# Mutating a nanobody against a DUF3168 domain-containing protein

The target is a DUF3168 domain-containing protein from Zavarzinia: MIDPVIARLKATAMPPLRLIEGMAELASLAGKQPRAMPAAYVVPLDERAEPAATTLRVRQRVTVTFGVIVIARNVSDLGRGGASLADLAPVREAVRAALLGWGEGDGVTDSPITFAGGQVLDADAGLVAWQDSFTTALYYQQS

The starting nanobody, numbered sequentially along its chain, is: DVQLVESGGGLVQPGGSLRLSCAASESISGFSYDAWYRQGPGEQRELVAVIIGRSSTLYADSVKGRFTISRDNAKNMVYLLMSNLRPEDTAVYYCNRGIFNPWGQGTQVTVSS

This is the structural model for those sequences.
């Protein structure tokens, strides 16, 4: 479901996001900054299965947690002459607006996407990486 | 600042195994991003493996099925288990913990008969 979330964010959260990619692209940064900011990286974080029903057909609810990692400049690195200011709060709000309650109605998830928490993932003198976590469900079932 | 120390490299025959370790000087909080990269002679540093969150992993195609990244948060350690090593795996291996952390010195792995 990661690719549908990326597509959703590209459709509804650009702007303010300028780049939306996945786990492989985040890892390929190798300590460098994204080519455009604010950037978001959609990554899988966790899956936890509930016990399966055991009678005629196996059907199992799996709670899925994924992250949206926003990389942005902090205010102290503002350019002069109208360079874009990356503000973490409006970017995070746009992501939440795009994702909260979404997914089930479009057949992407088996429950609405909900917010699970947010935290600073990393920071240096000019950049911040903030991770927002979202939870949803998928049903895995015997064919 | 977090200091990263890679260890566990060495000389090994093709088909052999090594476990690399990455120690951090300070504890990790929350979900974490941990990765191994490598740099061969005259090459750019390339991704080997990454682990994000509890257990989400991604491997370079060249190492899939042979290498395993893992994490022990109680010990502030990240590991790379390398099996069935090949001469093309010869490189300096670097860990990085978090997204913006500086590179350490790395640990040399040499696969040679």
């Amino acid at each position: 479901m990661i690719d549908p979330v990326i597509a959703r964010l590209k459709a509804t959260a650009m702007p303010p996001l300028r780049l939306i990619e996945g786990m492989a692209e985040l890892a390929s940064l190798a300590g460098k900054q994204p080519r455009a900011m604010p950037a978001a990286y959609v990554v899988p974080l966790d899956e936890r299965a509930e016990p399966a029903a055991t009678t005629l057909r196996v059907r199992q609810r799996v709670t899925v947690t994924f992250g949206v990692i926003v990389i942005a400049r902090n205010v102290s690195d503002l350019g002069r002459g109208g360079a874009s200011l990356a503000d973490l709060a409006p970017v995070r709000e746009a992501v939440r607006a795009a994702l909260l309650g979404w997914g089930e109605g479009d057949g992407v998830t088996d429950s609405p996407i909900t917010f699970a928490g947010g935290q600073v993932l990393d920071a240096d003198a000019g950049l911040v990486a903030w991770q927002d976590s979202f939870t949803t469900a998928l049903y895995y079932q015997q064919s | 600042d977090v200091q990263l120390v890679e260890s566990g490299g060495g000389l090994v025959q093709p088909g052999g195994s090594l476990r690399l370790s990455c120690a951090a000087s300070e504890s990790i909080s929350g979900f974490s991003y941990d990765a191994w990269y490598r740099q061969g002679p005259g090459e750019q540093r390339e991704l080997v493996a990454v682990i994000i969150g509890r257990s989400s992993t991604l491997y370079a195609d060249s190492v899939k099925g042979r290498f395993t990244i893992s994490r022990d948060n109680a010990k502030n350690m990240v590991y790379l288990l390398m099996s069935n090593l090949r001469p093309e795996d010869t490189a300096v291996y670097y860990c990085n913990r978090g997204i913006f952390n500086p590179w350490g010195q790395g640990t040399q792995v040499t696969v040679s008969s």

All structures, and the direction of every change in binding, are computed predictions that no measurement has confirmed.

## CDR2 and the target strand

The first mutant changes Ile52 to Leu and Ser56 to Leu. Ile52 rests on the target's Met23 and Val43, while Ser56 touches target Pro44 and hydrogen-bonds to its backbone. The mutant is a far poorer predicted binder and is discarded. It has no reliable modelled pose, so neither mutation can be singled out.

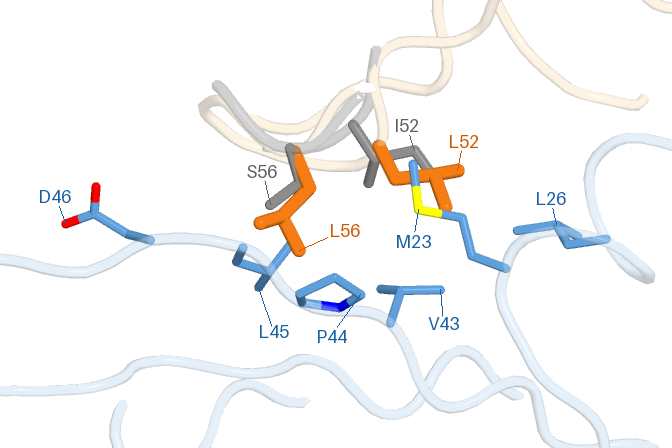
Ile52 to Leu and Ser56 to Leu, overlaid on the earlier pose, with old side chains gray, new ones orange and target residues such as Met23, Val43 and Pro44 blue. Each close-up shows one of several predicted models, with close polar atoms joined by dashes; only those that persist from model to model count as bonds in the text.

Ser56 to Phe replaces the hydroxyl that bonds to target Pro44 with an aromatic ring. This is a better predicted binder and becomes the parent sequence, on which further mutations are made. Phe56 lies along target Pro44, Leu45, Asp46 and Glu47, and covering this much strand probably outweighs the lost hydrogen bond.

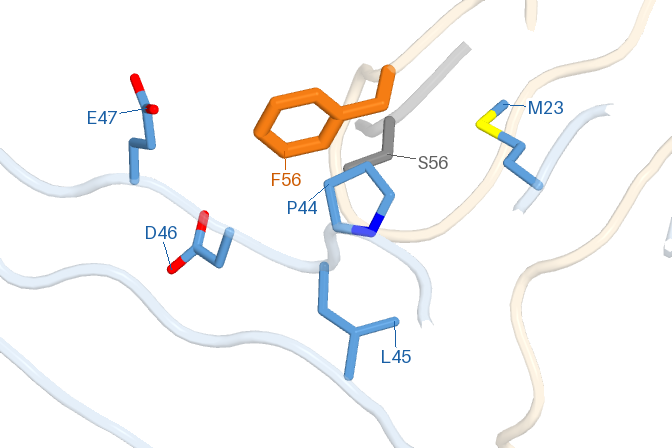
Ser56 to Phe, beside target Pro44 through Glu47.

Thr57 to Val alters a residue that only grazes target Met23. The result is a much poorer predicted binder, so Thr57 stays. Valine grazes Met23 too, but binder Val50 loses target Ala27 and binder Ile99 loses target Leu26. The threonine hydroxyl may help maintain the nanobody's binding shape.

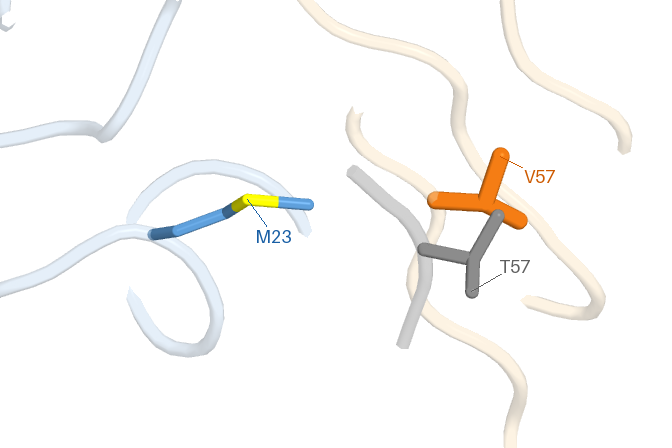
Thr57 to Val, near target Met23.

## CDR1 between helix and sheet

Phe31 to Leu and Tyr33 to Leu come together. Phe31 contacts the target's Ile69 and Leu121, and Tyr33 meets Leu26 on a target helix. Predicted binding is about the same, and the parent sequence stands. The leucines keep those partners and binder Ile52 gains target Pro44, suggesting that neither ring is essential.

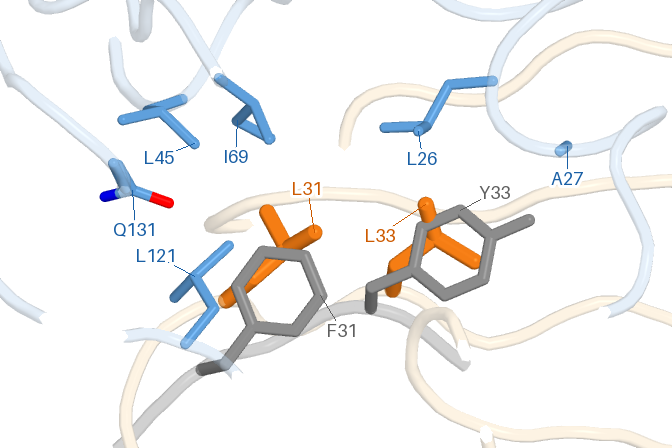
Phe31 to Leu and Tyr33 to Leu, with target Leu26, Ile69 and Leu121.

Tyr33 to Met changes only the residue against target Leu26. It gives a better predicted binder and is carried forward. Met33 touches both Leu26 and Ala27, perhaps because a flexible, unbranched chain follows the helix more closely than tyrosine or leucine. Binder Ile52 also gains target Pro44, though it did so in the previous mutant without net benefit.

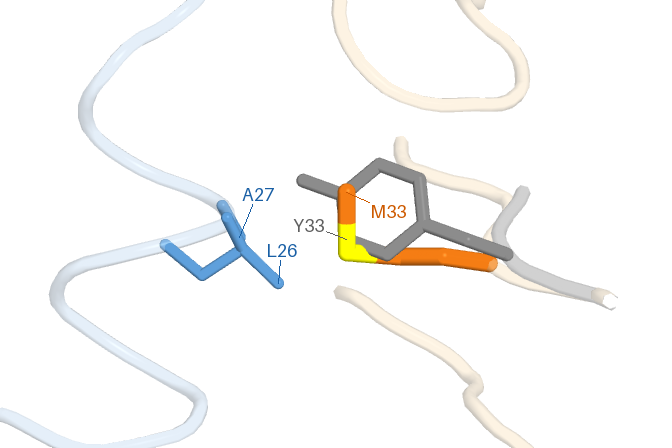
Tyr33 to Met, beside target Leu26 and Ala27.

## CDR2 and CDR1 along the strands

Gly53 to Asn adds a side chain where the nanobody just brushes target Pro44 and Leu45. This mutant is a poorer predicted binder and is dropped. Asn53 hydrogen-bonds to the backbone of Leu45, a residue that binder Phe31 now also reaches. However, binder Arg54 loses its backbone hydrogen bond to Leu45 and its packing against target Asp46, and binder Ile52 leaves Pro44. The new bond seems to cost more than it supplies.

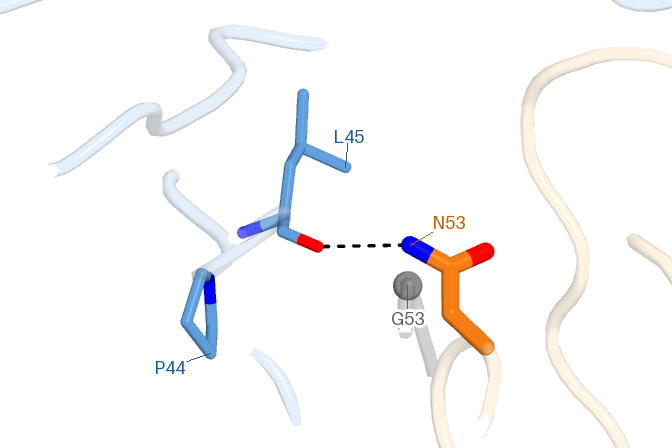
Gly53 to Asn, with target Pro44 and Leu45.

Phe56 to Leu removes the ring spanning target Pro44 through Glu47. A far poorer predicted binder results, and Phe56 is retained. No dependable pose emerges, so the contacts cannot explain the loss, although a shorter, branched side chain may fit the strand badly.

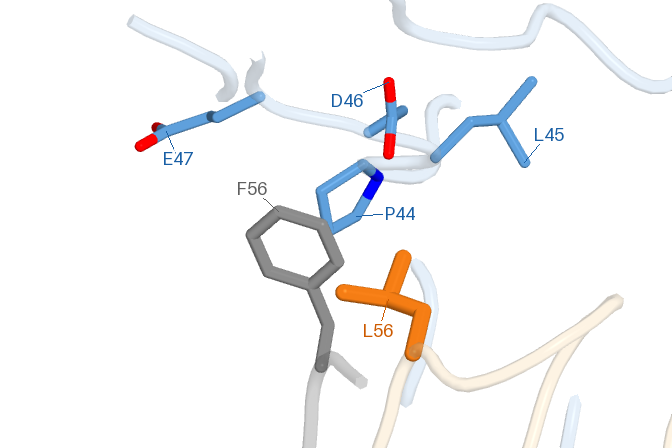
Phe56 to Leu, alongside target Pro44 through Glu47.

Phe31 to Leu now appears alone, at the contact with target Ile69 and Leu121. It is a comparable predicted binder and is not adopted. Leucine touches both residues, so a sizeable aliphatic group apparently serves this hydrophobic patch about as well as a ring.

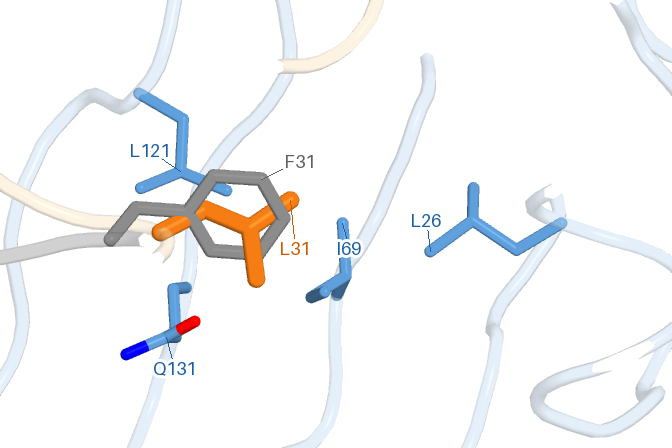
Phe31 to Leu, with target Leu26, Ile69, Leu121 and Gln131.

The next mutant combines Gly30 to Asp with Ile52 to Phe. The Gly30 backbone hydrogen-bonds to target Gln119, and Ile52 sits among target Met23, Val43 and Pro44. The pair makes a much poorer predicted binder and is set aside. Asp30 has no stable contact, while Phe52 trades Pro44 for target Leu26. Binder Ile99 gains a backbone hydrogen bond to target Asp122, but binder Phe31 and Val50 lose target Ile69 and Met23, respectively. Either crowding at 52 or a less flexible backbone at 30 could be responsible.

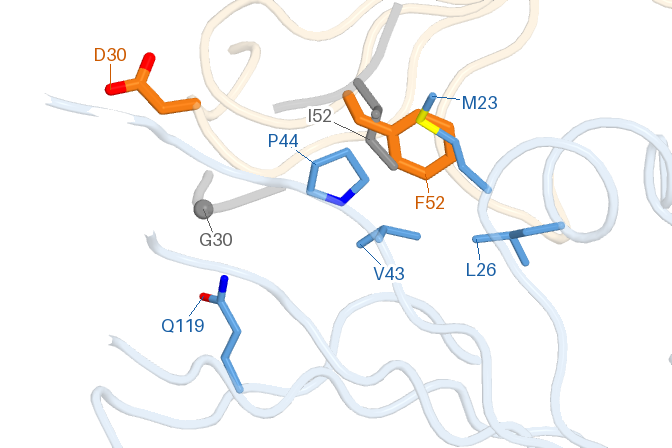
Gly30 to Asp and Ile52 to Phe, with target Met23, Leu26, Val43 and Gln119.

Phe56 to Met puts a flexible chain in place of the ring on target Pro44 through Glu47. The mutant is a poorer predicted binder, leaving the parent sequence unchanged. Met56 covers Pro44 through Asp46 but misses Glu47. That reduced coverage probably matters more than a new contact between binder Ile99 and target Ile71.

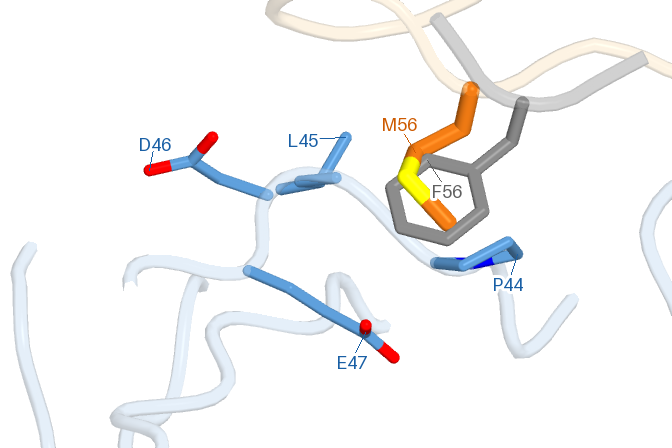
Phe56 to Met, next to target Pro44 through Glu47.

Phe56 to Ser, on the same stretch of strand, is paired with Leu58 to Lys, at a contact with target Ala24. This is a far poorer predicted binder, and neither mutation is kept. Ser56 touches only target Pro44, Lys58 still meets Ala24, and binder Tyr37 adds packing against target Ala27. Losing the ring is a likely cause, but the added positive charge may contribute.

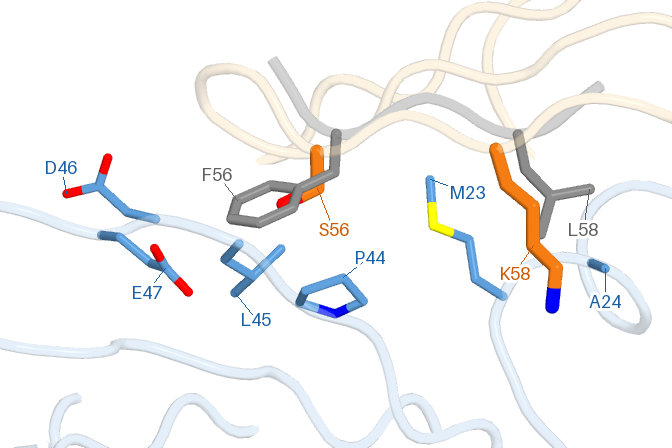
Phe56 to Ser and Leu58 to Lys, with target Ala24 and Pro44 through Glu47.

## CDR3 and the other binding loops

Phe31 to Val and Phe100 to Ile shrink two aromatic residues. Phe31 lies on target Ile69 and Leu121. Phe100 covers target Asp122, Ala123, Asp124, Leu127 and Ala129, with a backbone hydrogen bond to Asp122. The combination is a poorer predicted binder and is discarded. Val31 only skims target Gln119 and Leu121, while Ile100 keeps the hydrogen bond but loses Ala123 and Ala129. Thinner packing at either site could account for the decline.

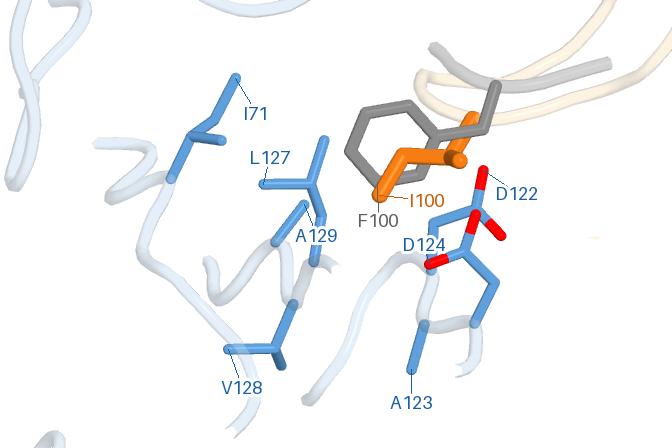
Phe100 to Ile, with target Asp122, Ala123, Asp124, Leu127 and Ala129.

Ile99 to Asp places a carboxylate at a contact with target Leu26. It yields a much poorer predicted binder, so Ile99 remains. The mutant cannot be placed on the target with confidence. One plausible reason is the cost of stripping water from a charge beside a nonpolar side chain.

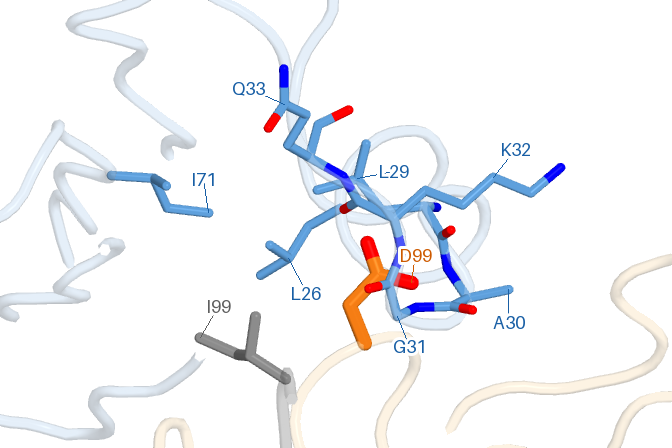
Ile99 to Asp, overlaid on the earlier pose near target Leu26, Leu29 and Ile71.

Leu58 to Glu accompanies Phe100 to Trp. Leu58 touches target Ala24, and Phe100 occupies the target patch from Asp122 to Ala129. This mutant is a better predicted binder, and both mutations enter the parent sequence. Trp100 keeps the old contacts, adds target Gly31, Ile71 and Val128, and hydrogen-bonds to the backbone of target Lys32. Glu58 touches target Met23 as well as Ala24. Binder Leu47 also gains Ala24, and binder Ile99 forms a backbone hydrogen bond with target Gly31. The larger indole ring, with its NH donor, is an attractive explanation, but its effect cannot be separated from that of Glu58.

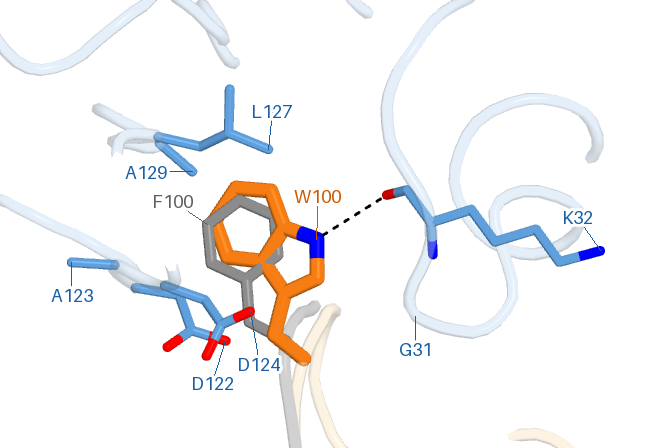
Phe100 to Trp, with target Gly31, Lys32, Asp122 and Leu127.

## The CDR2 turn at target Leu45

Arg54 to Ala is combined with Phe56 to Val. Arg54 pairs its backbone with target Leu45 and forms a salt bridge to target Asp46, although it lies near the like charge of target Arg48. Phe56 spans target Pro44 through Glu47. The outcome is a far poorer predicted binder, which is dropped. Ala54 keeps the backbone bond without the salt bridge, and Val56 gains target Met23 but loses Asp46 and Glu47. Binder Ile52 and Glu58 also lose target Pro44 and Ala24, respectively. Both mutations may loosen the hold on the acidic part of the strand.

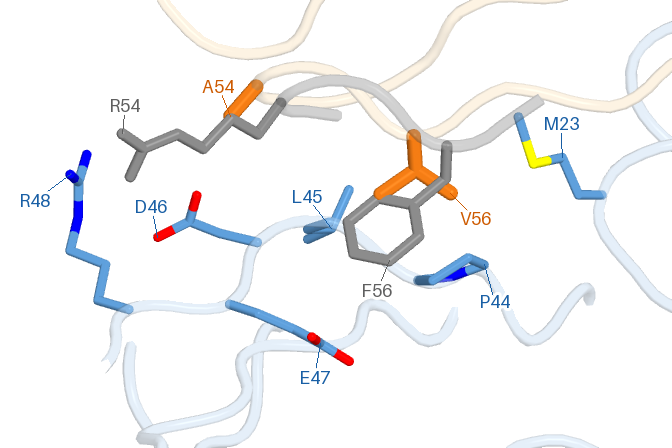
Arg54 to Ala and Phe56 to Val, with target Met23 and Pro44 through Arg48.

Phe31 to Tyr and Gly53 to Met enlarge the residue on target Ile69 and Leu121 and the one brushing target Pro44 and Leu45. Together they give a poorer predicted binder and are not kept. Tyr31 retains its partners and both new side chains touch Leu45, but binder Arg54 loses its backbone bond to that residue. The resemblance to the Asn53 mutant points toward position 53, without clearing Tyr31.

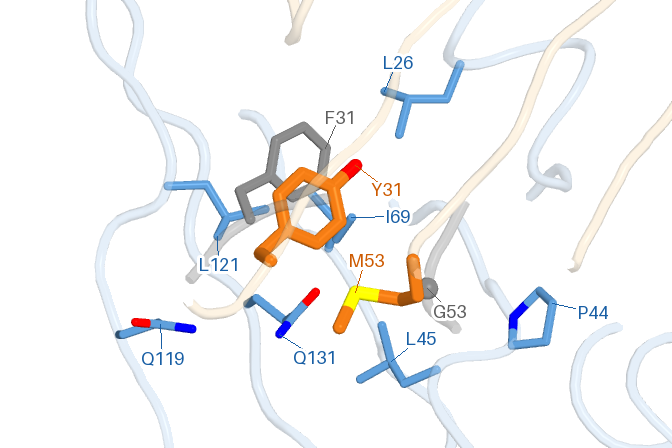
Phe31 to Tyr and Gly53 to Met, with target Pro44, Leu45, Ile69 and Leu121.

Gly53 to Ile changes only the light contact with target Pro44 and Leu45. It is a poorer predicted binder, and glycine stays. Ile53 packs against Leu45, and the backbone bond from binder Arg54 disappears again. Polar and nonpolar replacements share this loss, suggesting that the turn needs glycine's small size or backbone freedom.

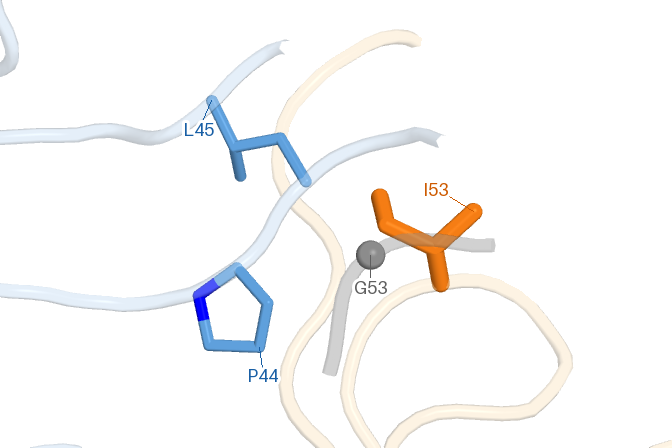
Gly53 to Ile, beside target Pro44 and Leu45.

## The whole interface

The best design carries Tyr33 to Met, Ser56 to Phe, Leu58 to Glu and Phe100 to Trp. It is a far better predicted binder than the starting nanobody, and its interface is modelled with confidence.

Its sequence is: DVQLVESGGGLVQPGGSLRLSCAASESISGFSMDAWYRQGPGEQRELVAVIIGRSFTEYADSVKGRFTISRDNAKNMVYLLMSNLRPEDTAVYYCNRGIWNPWGQGTQVTVSS

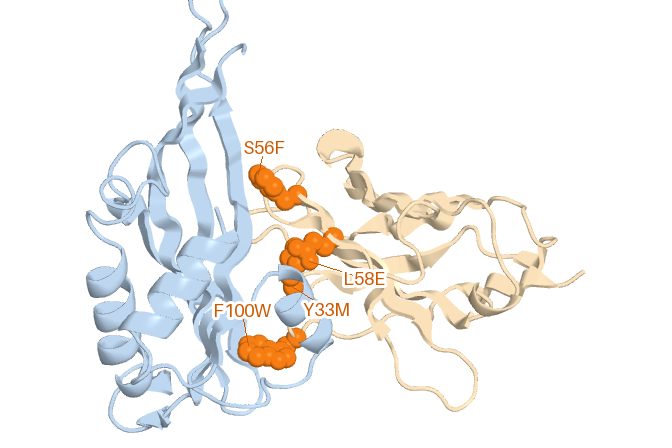
The final complex, with the target pale blue, the nanobody pale orange and the side chains that differ from the start as orange spheres.

The predictions favor broad aromatic side chains at two binder positions. At 56, phenylalanine covers the target strand from Pro44 to Glu47 and outperforms serine, leucine and methionine. At 100, tryptophan links the target's Asp122 to Ala129 patch with its Gly31 and Lys32 loop, although its benefit is seen only alongside Glu58.

Around these, the predictions favor nonpolar packing: methionine at 33 and isoleucine at 99 against target Leu26, and phenylalanine or leucine at 31 against target Ile69 and Leu121. Binder Ile52 sits on target Met23 and Val43, and binder Arg54 pairs with target Asp46. Both look worth keeping, though they are replaced only in double mutants. The nanobody's framework residues Tyr37, Leu47 and Trp103 contact the target between Ala24 and Ala30, but their alternatives are untested.

The predictions disfavor a charge at binder position 99, a smaller side chain at 56, and valine in place of Thr57, despite that residue's slight contact. They also favor leaving Gly53 alone, since each side chain tried there gains a contact of its own while costing the neighboring backbone bond to target Leu45.